Mutations in a helical minibinder against YwgA

The starting design is a 66-residue minibinder that sits with its first and third helices against YwgA, a protein from Sporolactobacillus. All structures and effects on binding described here come from computation, and none has been observed in an experiment.

Target sequence: MLEDHAKIAALIHQSEDYLERKKLQKIVYILQRFGCPFNQKFHFYFSGPYSEELSIQLDELCDFGFLIEDWTSRSDQAEQCAYRISEAGEDFLSHYKDELPKTPLIQRVMGQKTSFLECTAMLLFFDQLPQNAAFDKVRTLEKNDEVCSFLEPALTFLSELRAARAADVSVF

Starting design: PTKVERQGAALEKLFYEYYPQFMAQAGDPQVAENIRQFEELIRGGVTIQARFERLQKLAIDLLKSI

Predicted complex (target, then binder):
């Protein structure tokens, strides 16, 4: 079903820059938890929530020629593939009616740096726990001090997103 | 297989995944012609970039028809 592929391509198209594979995983997880219908199945791995289907669909979009790969990641992590939309990818998207409309929610999430989104995604995964327990889980599982330094700002960010959603703001 | 051959195989897989939906639209002569041209290109082998680009355009046009 290419509707899921189209949503992924549309998300990448909205960035106007290369998006790293790792960052895409966190963006899609957060957006889906806030109601964007990506139809992904996330499992918790050592780096937080991850969808194998999303990874496969990115590879398929590249094979179709709808995404352009860059293996020399703009963040200097040479180990991560990054993506941008191709001209053929834009043509593909033109028919799928904007399956992913540009919204303030999407722009707010995409505008964050990867380490902040990693923290946000981990907190969101543990949102069934009391706050203190969720913080302790993240600190225990995450060895990157920068990621852990974002715990308080990420909690604030999630609270802002929840408040916007509860107010039924059309920007969702 | 080379990169272009792998990409051609990916488009071939996509084409046959949606083949029933494409055939349902084959009453439109343009759709029928696009199906015929796609199959002809696959049969000839996708070994060069120009052939892949033609195949890719046909795939996009067929997807637009469903």
């Amino acid at each position: 079903m290419l509707e899921d592929h189209a949503k992924i391509a549309a998300l990448i198209h909205q960035s106007e820059d290369y998006l790293e594979r790792k960052k895409l995983q966190k963006i899609v997880y957060i957006l889906q938890r806030f109601g964007c219908p990506f139809n992904q199945k996330f499992h918790f791995y050592f780096s937080g929530p991850y969808s194998e289907e999303l990874s496969i669909q990115l590879d398929e979009l590249c094979d179709f020629g709808f995404l352009i790969e860059d293996w020399t990641s703009r963040s200097d992590q040479a180990e991560q593939c990054a993506y941008r939309i191709s001209e053929a990818g834009e043509d593909f998207l033109s028919h799928y009616k904007d399956e992913l409309p540009k919204t303030p929610l999407i722009q707010r999430v995409m505008g964050q740096k990867t380490s902040f989104l990693e923290c946000t995604a981990m907190l969101l995964f543990f949102d069934q726990l009391p706050q203190n327990a969720a913080f302790d889980k993240v600190r225990t599982l995450e060895k990157n001090d920068e990621v852990c330094s974002f715990l308080e700002p990420a909690l604030t960010f999630l609270s802002e997103l929840r408040a916007a959603r509860a107010a039924d703001v059309s920007v969702f | 297989p080379t990169k272009v051959e792998r990409q051609g195989a990916a488009l071939e897989k996509l084409f046959y995944e949606y083949y029933p939906q494409f055939m349902a639209q084959a009453g439109d002569p343009q759709v029928a012609e696009n199906i015929r041209q796609f199959e002809e290109l696959i049969r000839g082998g996708v070994t060069i970039q120009a052939r892949f680009e033609r195949l890719q355009k046909l795939a996009i046009d067929l997807l637009k028809s469903i």

Along binder helix 1, Arg6 forms a salt bridge with target Asp63, and Gln7 hydrogen-bonds to the backbone of target Cys62 and Asp63. The binder's Ala10, Leu11 and Leu14 gather around target Phe64, while its Leu14 and Tyr18 meet target Leu2. From helix 3, Gln56 bonds to the backbone of target Phe64, Ile60 and Leu63 cover a patch that includes target Phe66 and Phe92, and Lys57 and Lys64 pair with target Asp91.

The first design has glutamate in place of Gln7 and is far inferior to the starting design by the score. The glutamine amide donates hydrogen bonds to the backbone of target Cys62 and Asp63, whereas the variant cannot be placed reliably on the target. Glutamate cannot donate those bonds and would bring a negative charge up against Asp63, which probably explains the loss.

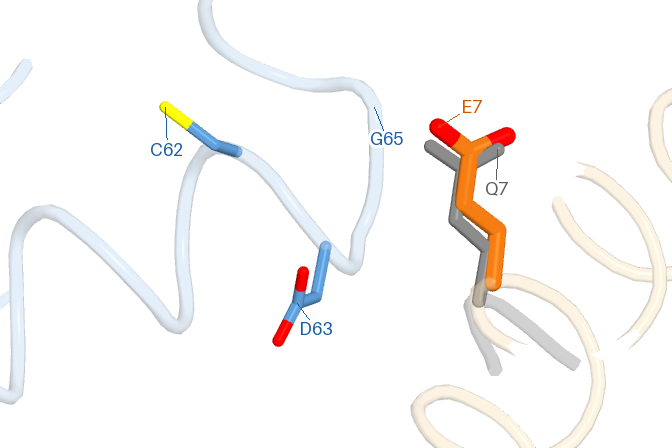
Glutamate in place of binder Gln7 near target Cys62, Asp63 and Gly65, with the old side chain gray, the new one orange and target residues blue. The close-ups each come from a single predicted structure, whose polar contacts are dashed; the text counts only contacts that most of the models share.

With tryptophan in place of Tyr18, the design is less likely to bind, by the model. Tyrosine lies against target Leu2 and hydrogen-bonds to its backbone, while tryptophan rests on target His95 and Tyr96, and the binder shifts. New contacts appear, including a salt bridge from binder Lys13 to target Glu60, but binder Gln7 loses its backbone bonds and Leu14 leaves target Leu2. The larger ring seems to find a new surface at the expense of the original fit.

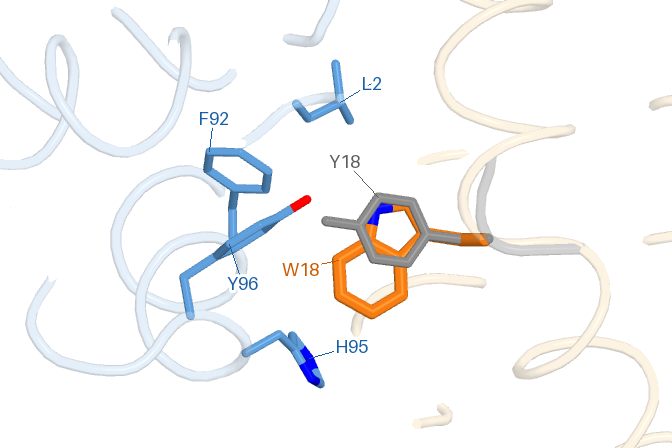
Tryptophan in place of binder Tyr18, with the old binder laid onto the new pose and target Leu2, Phe92, His95 and Tyr96 drawn.

Leucine in place of Ala10, together with alanine in place of Leu11, gives a design that is far inferior by the score. Originally both residues touch target Phe64, and Ala10 also touches target Asp63. The variant has no dependable bound arrangement. Leucine may crowd position 10 while alanine leaves a gap at position 11, but the two effects cannot be separated here.

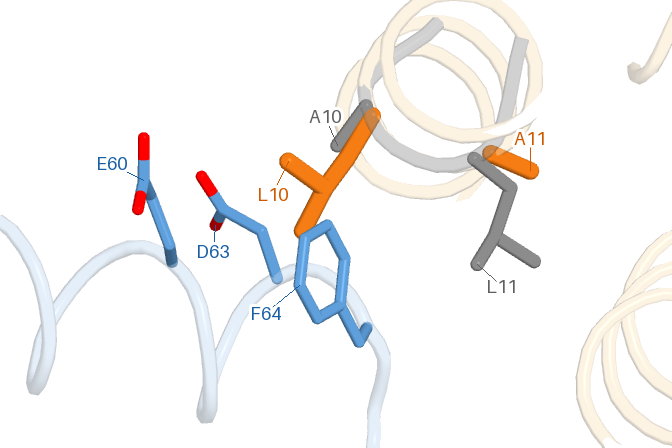
Leucine in place of binder Ala10 and alanine in place of Leu11, laid onto the earlier design's pose beside target Glu60, Asp63 and Phe64.

The next design combines arginine in place of Gln56 with glutamine in place of Lys64, and the model rates it less likely to bind. Arginine lies against target Phe66 and Ala88 but lacks the hydrogen bond that Gln56 makes to the backbone of target Phe64. Position 64 still touches target His95 but gives up its salt bridge with target Asp91. Two polar links go at once, so this design alone cannot say which matters.

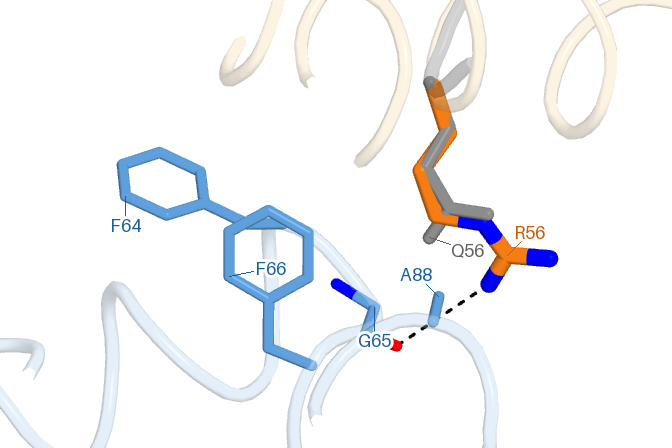
Arginine in place of binder Gln56, with target Phe64, Gly65, Phe66 and Ala88.

Isoleucine in place of Leu11 leaves the score about level. Both side chains rest on target Phe64, suggesting that either hydrophobic shape serves. Elsewhere, binder Lys64 gains packing against target Asp91, binder Asp61 comes near that like charge, and Gln7 loses one backbone bond. The mutation is not kept.

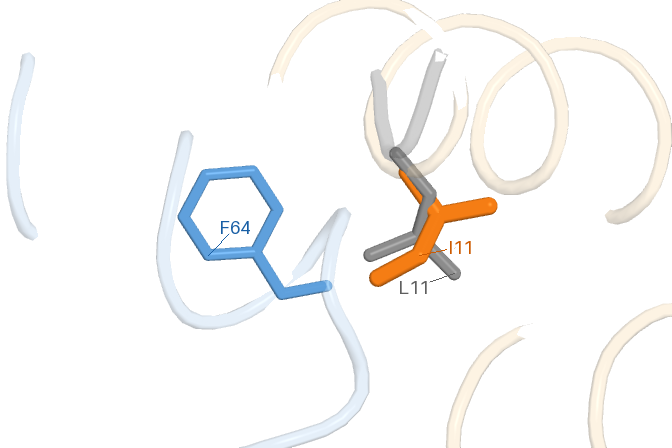
Isoleucine in place of binder Leu11, beside target Phe64.

Asparagine in place of Ala10 makes binding much less likely, by the model. Alanine fits against target Asp63 and Phe64, whereas asparagine hydrogen-bonds to Asp63 and no longer touches Phe64. The binder shifts, its Gln7 trades the backbone bonds for one to the Asp63 side chain, and its Leu14 parts from target Leu2. A larger polar residue apparently does not fit this close approach, even with a hydrogen bond to offer.

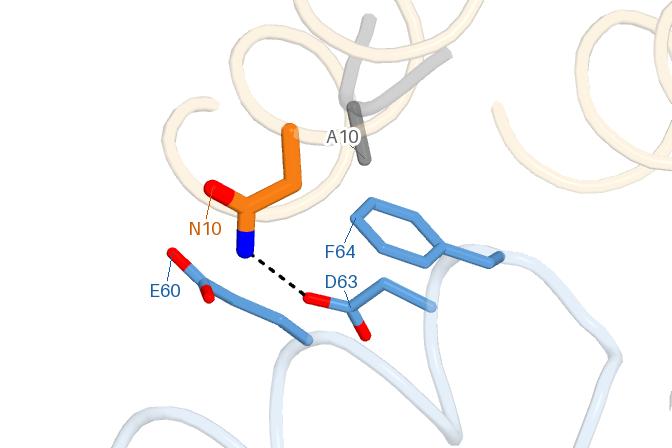
Asparagine in place of binder Ala10, with target Glu60, Asp63 and Phe64.

A design with leucine in place of Phe52 is inferior by the score. The phenylalanine only grazes target Asp63, Phe64 and Gly65, and leucine makes no lasting contact. Binder Ile60 gains a contact with target His95, but Gln7 and Tyr18 each lose a bond to the target backbone, and Gln56 leaves target Ala88. The ring may help position the interface despite touching little of the target itself.

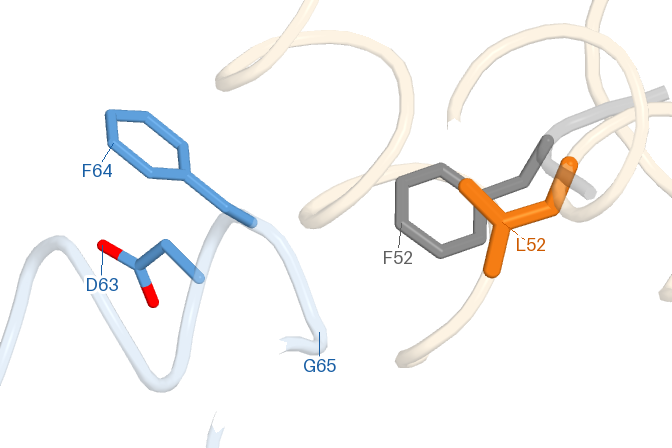
Leucine in place of binder Phe52, with target Asp63, Phe64 and Gly65.

When leucine in place of Phe52 is joined by histidine in place of Leu63, the design is far inferior by the score to the best design so far, still the starting one. Leu63 touches target Leu2 and Phe92, but histidine keeps only Leu2, and binder Tyr18 now loses its hold on Leu2 altogether. Since the drop exceeds that for the Phe52 mutation alone, histidine probably adds a cost, as expected of a polar ring on a hydrophobic patch.

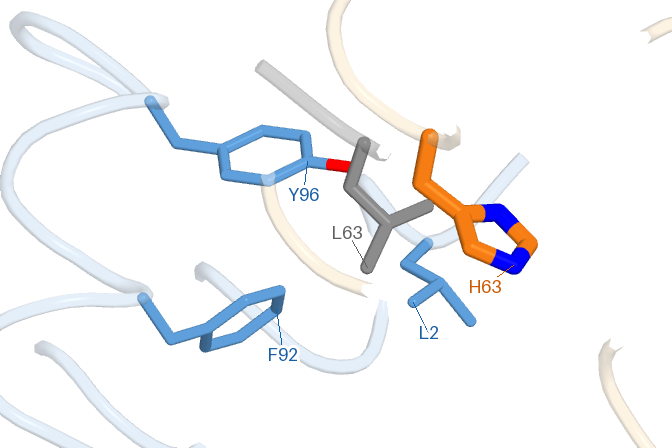
Histidine in place of binder Leu63, with target Leu2, Phe92 and Tyr96.

On its own, glutamine in place of Lys64 leaves the design about as likely to bind, by the model. The salt bridge with target Asp91 gives way to a hydrogen bond with target His95, which both residues lie against, and binder Tyr18 loses its backbone bond. The mutation is not kept, but it suggests that this salt bridge is replaceable and that arginine at position 56 is the main liability in the earlier pair.

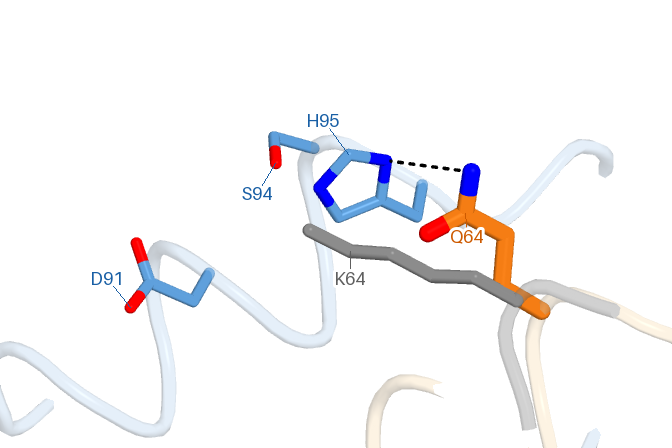
Glutamine in place of binder Lys64, with target Asp91, Ser94 and His95.

Lysine in place of Ala9 and methionine in place of Ala59 together give a design that is superior by the score. Neither position has a lasting contact with the target before or after, so the contacts do not explain the gain, and neither mutation can be credited alone. This becomes the best design so far, and both mutations are carried forward.

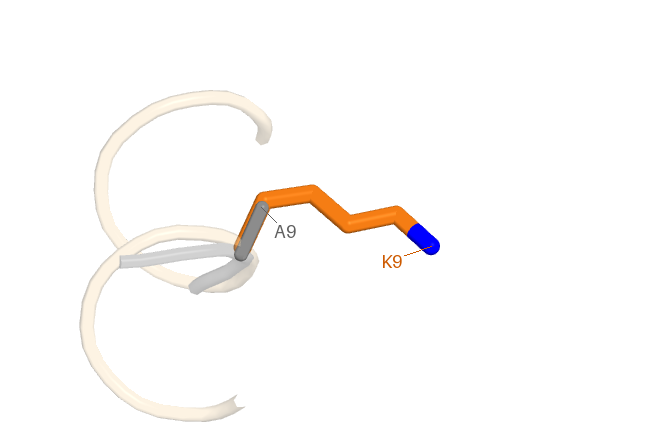
Lysine in place of binder Ala9, with no target residue close enough to be drawn.

On this new background, methionine in place of Leu14 makes binding less likely, by the model. Both residues touch target Leu2 and Phe64, so no lost partner accounts for the result. Branched leucine may fill the space more snugly than the flexible methionine chain.

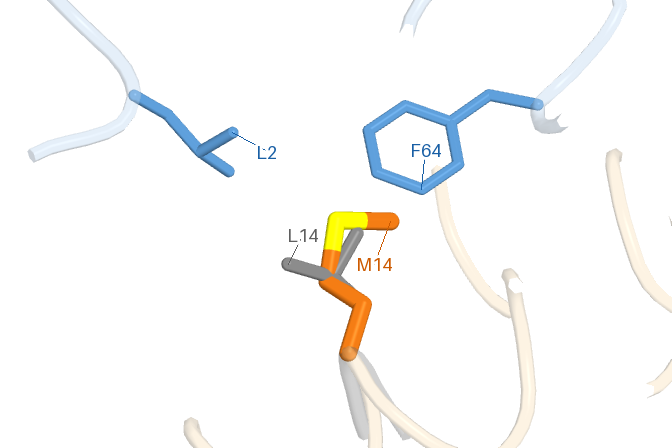
Methionine in place of binder Leu14, with target Leu2 and Phe64.

Glutamine in place of Leu14 is far inferior by the score. It too reaches target Leu2 and Phe64, and binder Phe52 gains a contact with Phe64. The likely cost is burial of a polar amide between hydrophobic side chains. Taken with methionine, this suggests that shape matters at position 14 and hydrophobic character matters more.

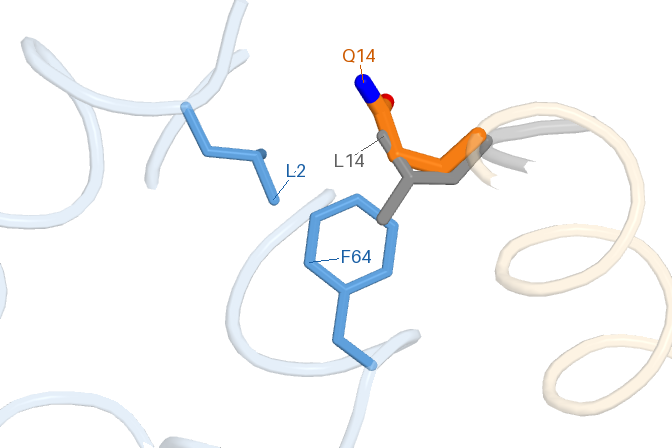
Glutamine in place of binder Leu14, with target Leu2 and Phe64.

With aspartate in place of Ile60, the model finds the design much less likely to bind. In the best design so far, isoleucine lies against target Phe66 and Asp91, while the variant has no trustworthy placement. Aspartate would remove hydrophobic cover from Phe66 and set a negative charge beside Asp91, and either could be responsible.

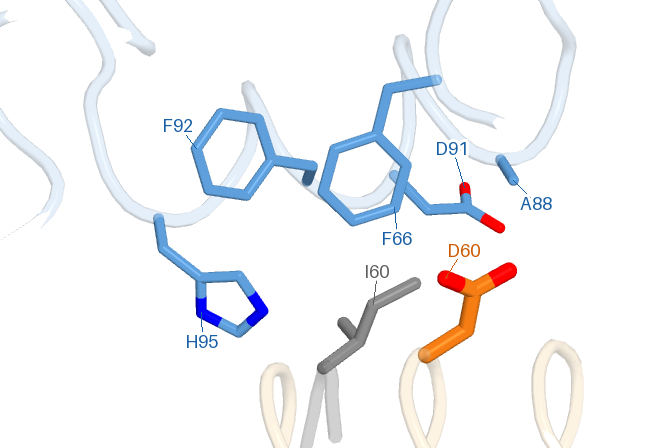
Aspartate in place of binder Ile60, with target Phe66, Ala88, Asp91, Phe92 and His95.

Another design puts tyrosine in place of Gln7 and tryptophan in place of Gln56, and it is far inferior by the score. Between them, the glutamines hydrogen-bond to the target backbone from Cys62 to Phe64. With the aromatic pair, the model settles on no reliable complex. Bulky rings probably cannot reproduce those close bonds, although the share of each mutation is unknown.

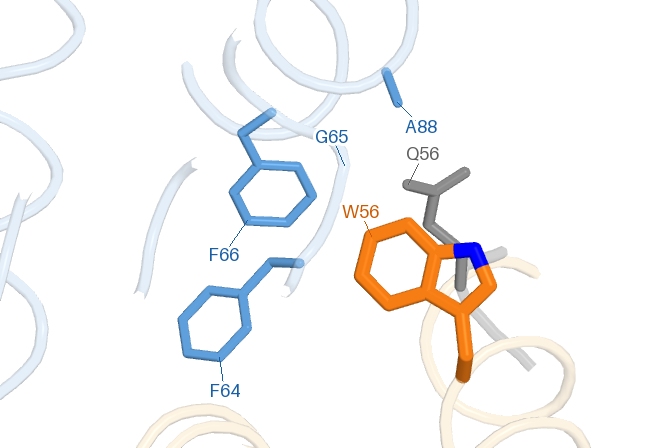
Tryptophan in place of binder Gln56, with target Phe64, Gly65, Phe66 and Ala88.

Glycine in place of Ala10 is inferior by the score. Where alanine fits against target Asp63 and Phe64, glycine hardly reaches them, and binder Gln7 loses its bond to the Asp63 backbone. The methyl group seems to supply useful packing, and glycine may also loosen the helix.

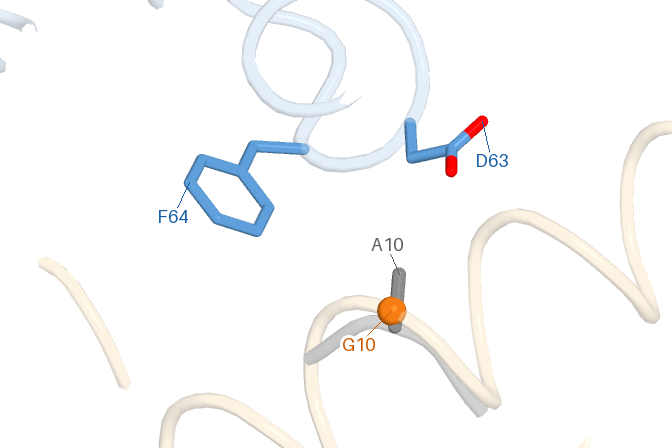
Glycine in place of binder Ala10, with target Asp63 and Phe64.

Glutamine in place of Glu39 makes the design more likely to bind, by the model, and the mutation is kept. The position lies in binder helix 2, and neither residue holds any contact with the target, so the contacts offer no explanation. Removing a negative charge might ease long-range repulsion from this acidic target, but that is conjecture.

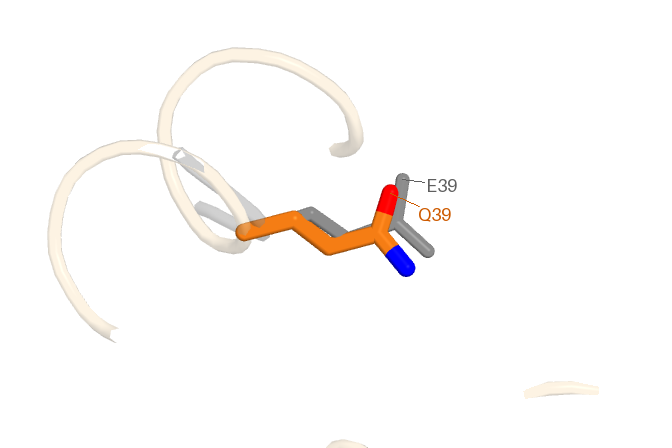
Glutamine in place of binder Glu39, with no target residue near enough to be drawn.

The best design overall has lysine in place of Ala9, glutamine in place of Glu39 and methionine in place of Ala59. It is superior to the starting design by the score, and its interface is predicted with confidence.

Final design: PTKVERQGKALEKLFYEYYPQFMAQAGDPQVAENIRQFQELIRGGVTIQARFERLQKLMIDLLKSI

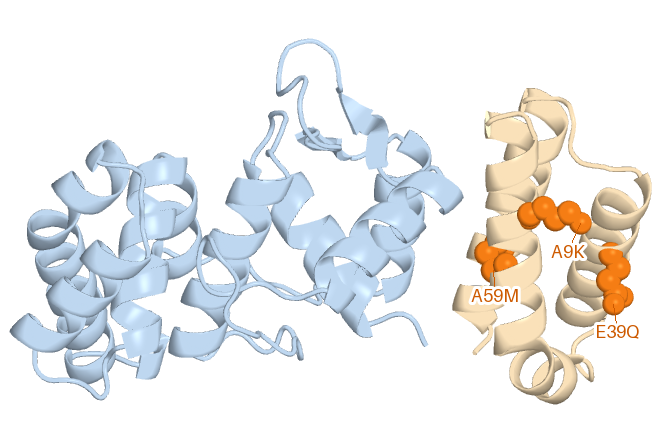
The whole final complex, with the target pale blue, the binder pale orange and binder Lys9, Gln39 and Met59 as orange spheres.

For this target, the predictions favor a hydrophobic core flanked by neutral hydrogen-bond donors. The core calls for a small alanine at binder position 10, leucine or isoleucine at 11 and leucine at 14, all around target Phe64, with Ile60 and Leu63 covering target Phe66, Phe92 and Leu2. Glutamines at binder positions 7 and 56 bond to the target backbone from Cys62 to Gly65. Tyrosine is preferred to tryptophan at 18 and phenylalanine to leucine at 52, while 64 accepts lysine or glutamine.

The predictions argue against acidic side chains facing target Asp63 or Asp91, polar residues in the hydrophobic core, and bulky replacements for Ala10 or the two glutamines. The only predicted gains come from positions without lasting target contacts, so the favored course is to preserve the binding face and explore the residues away from it.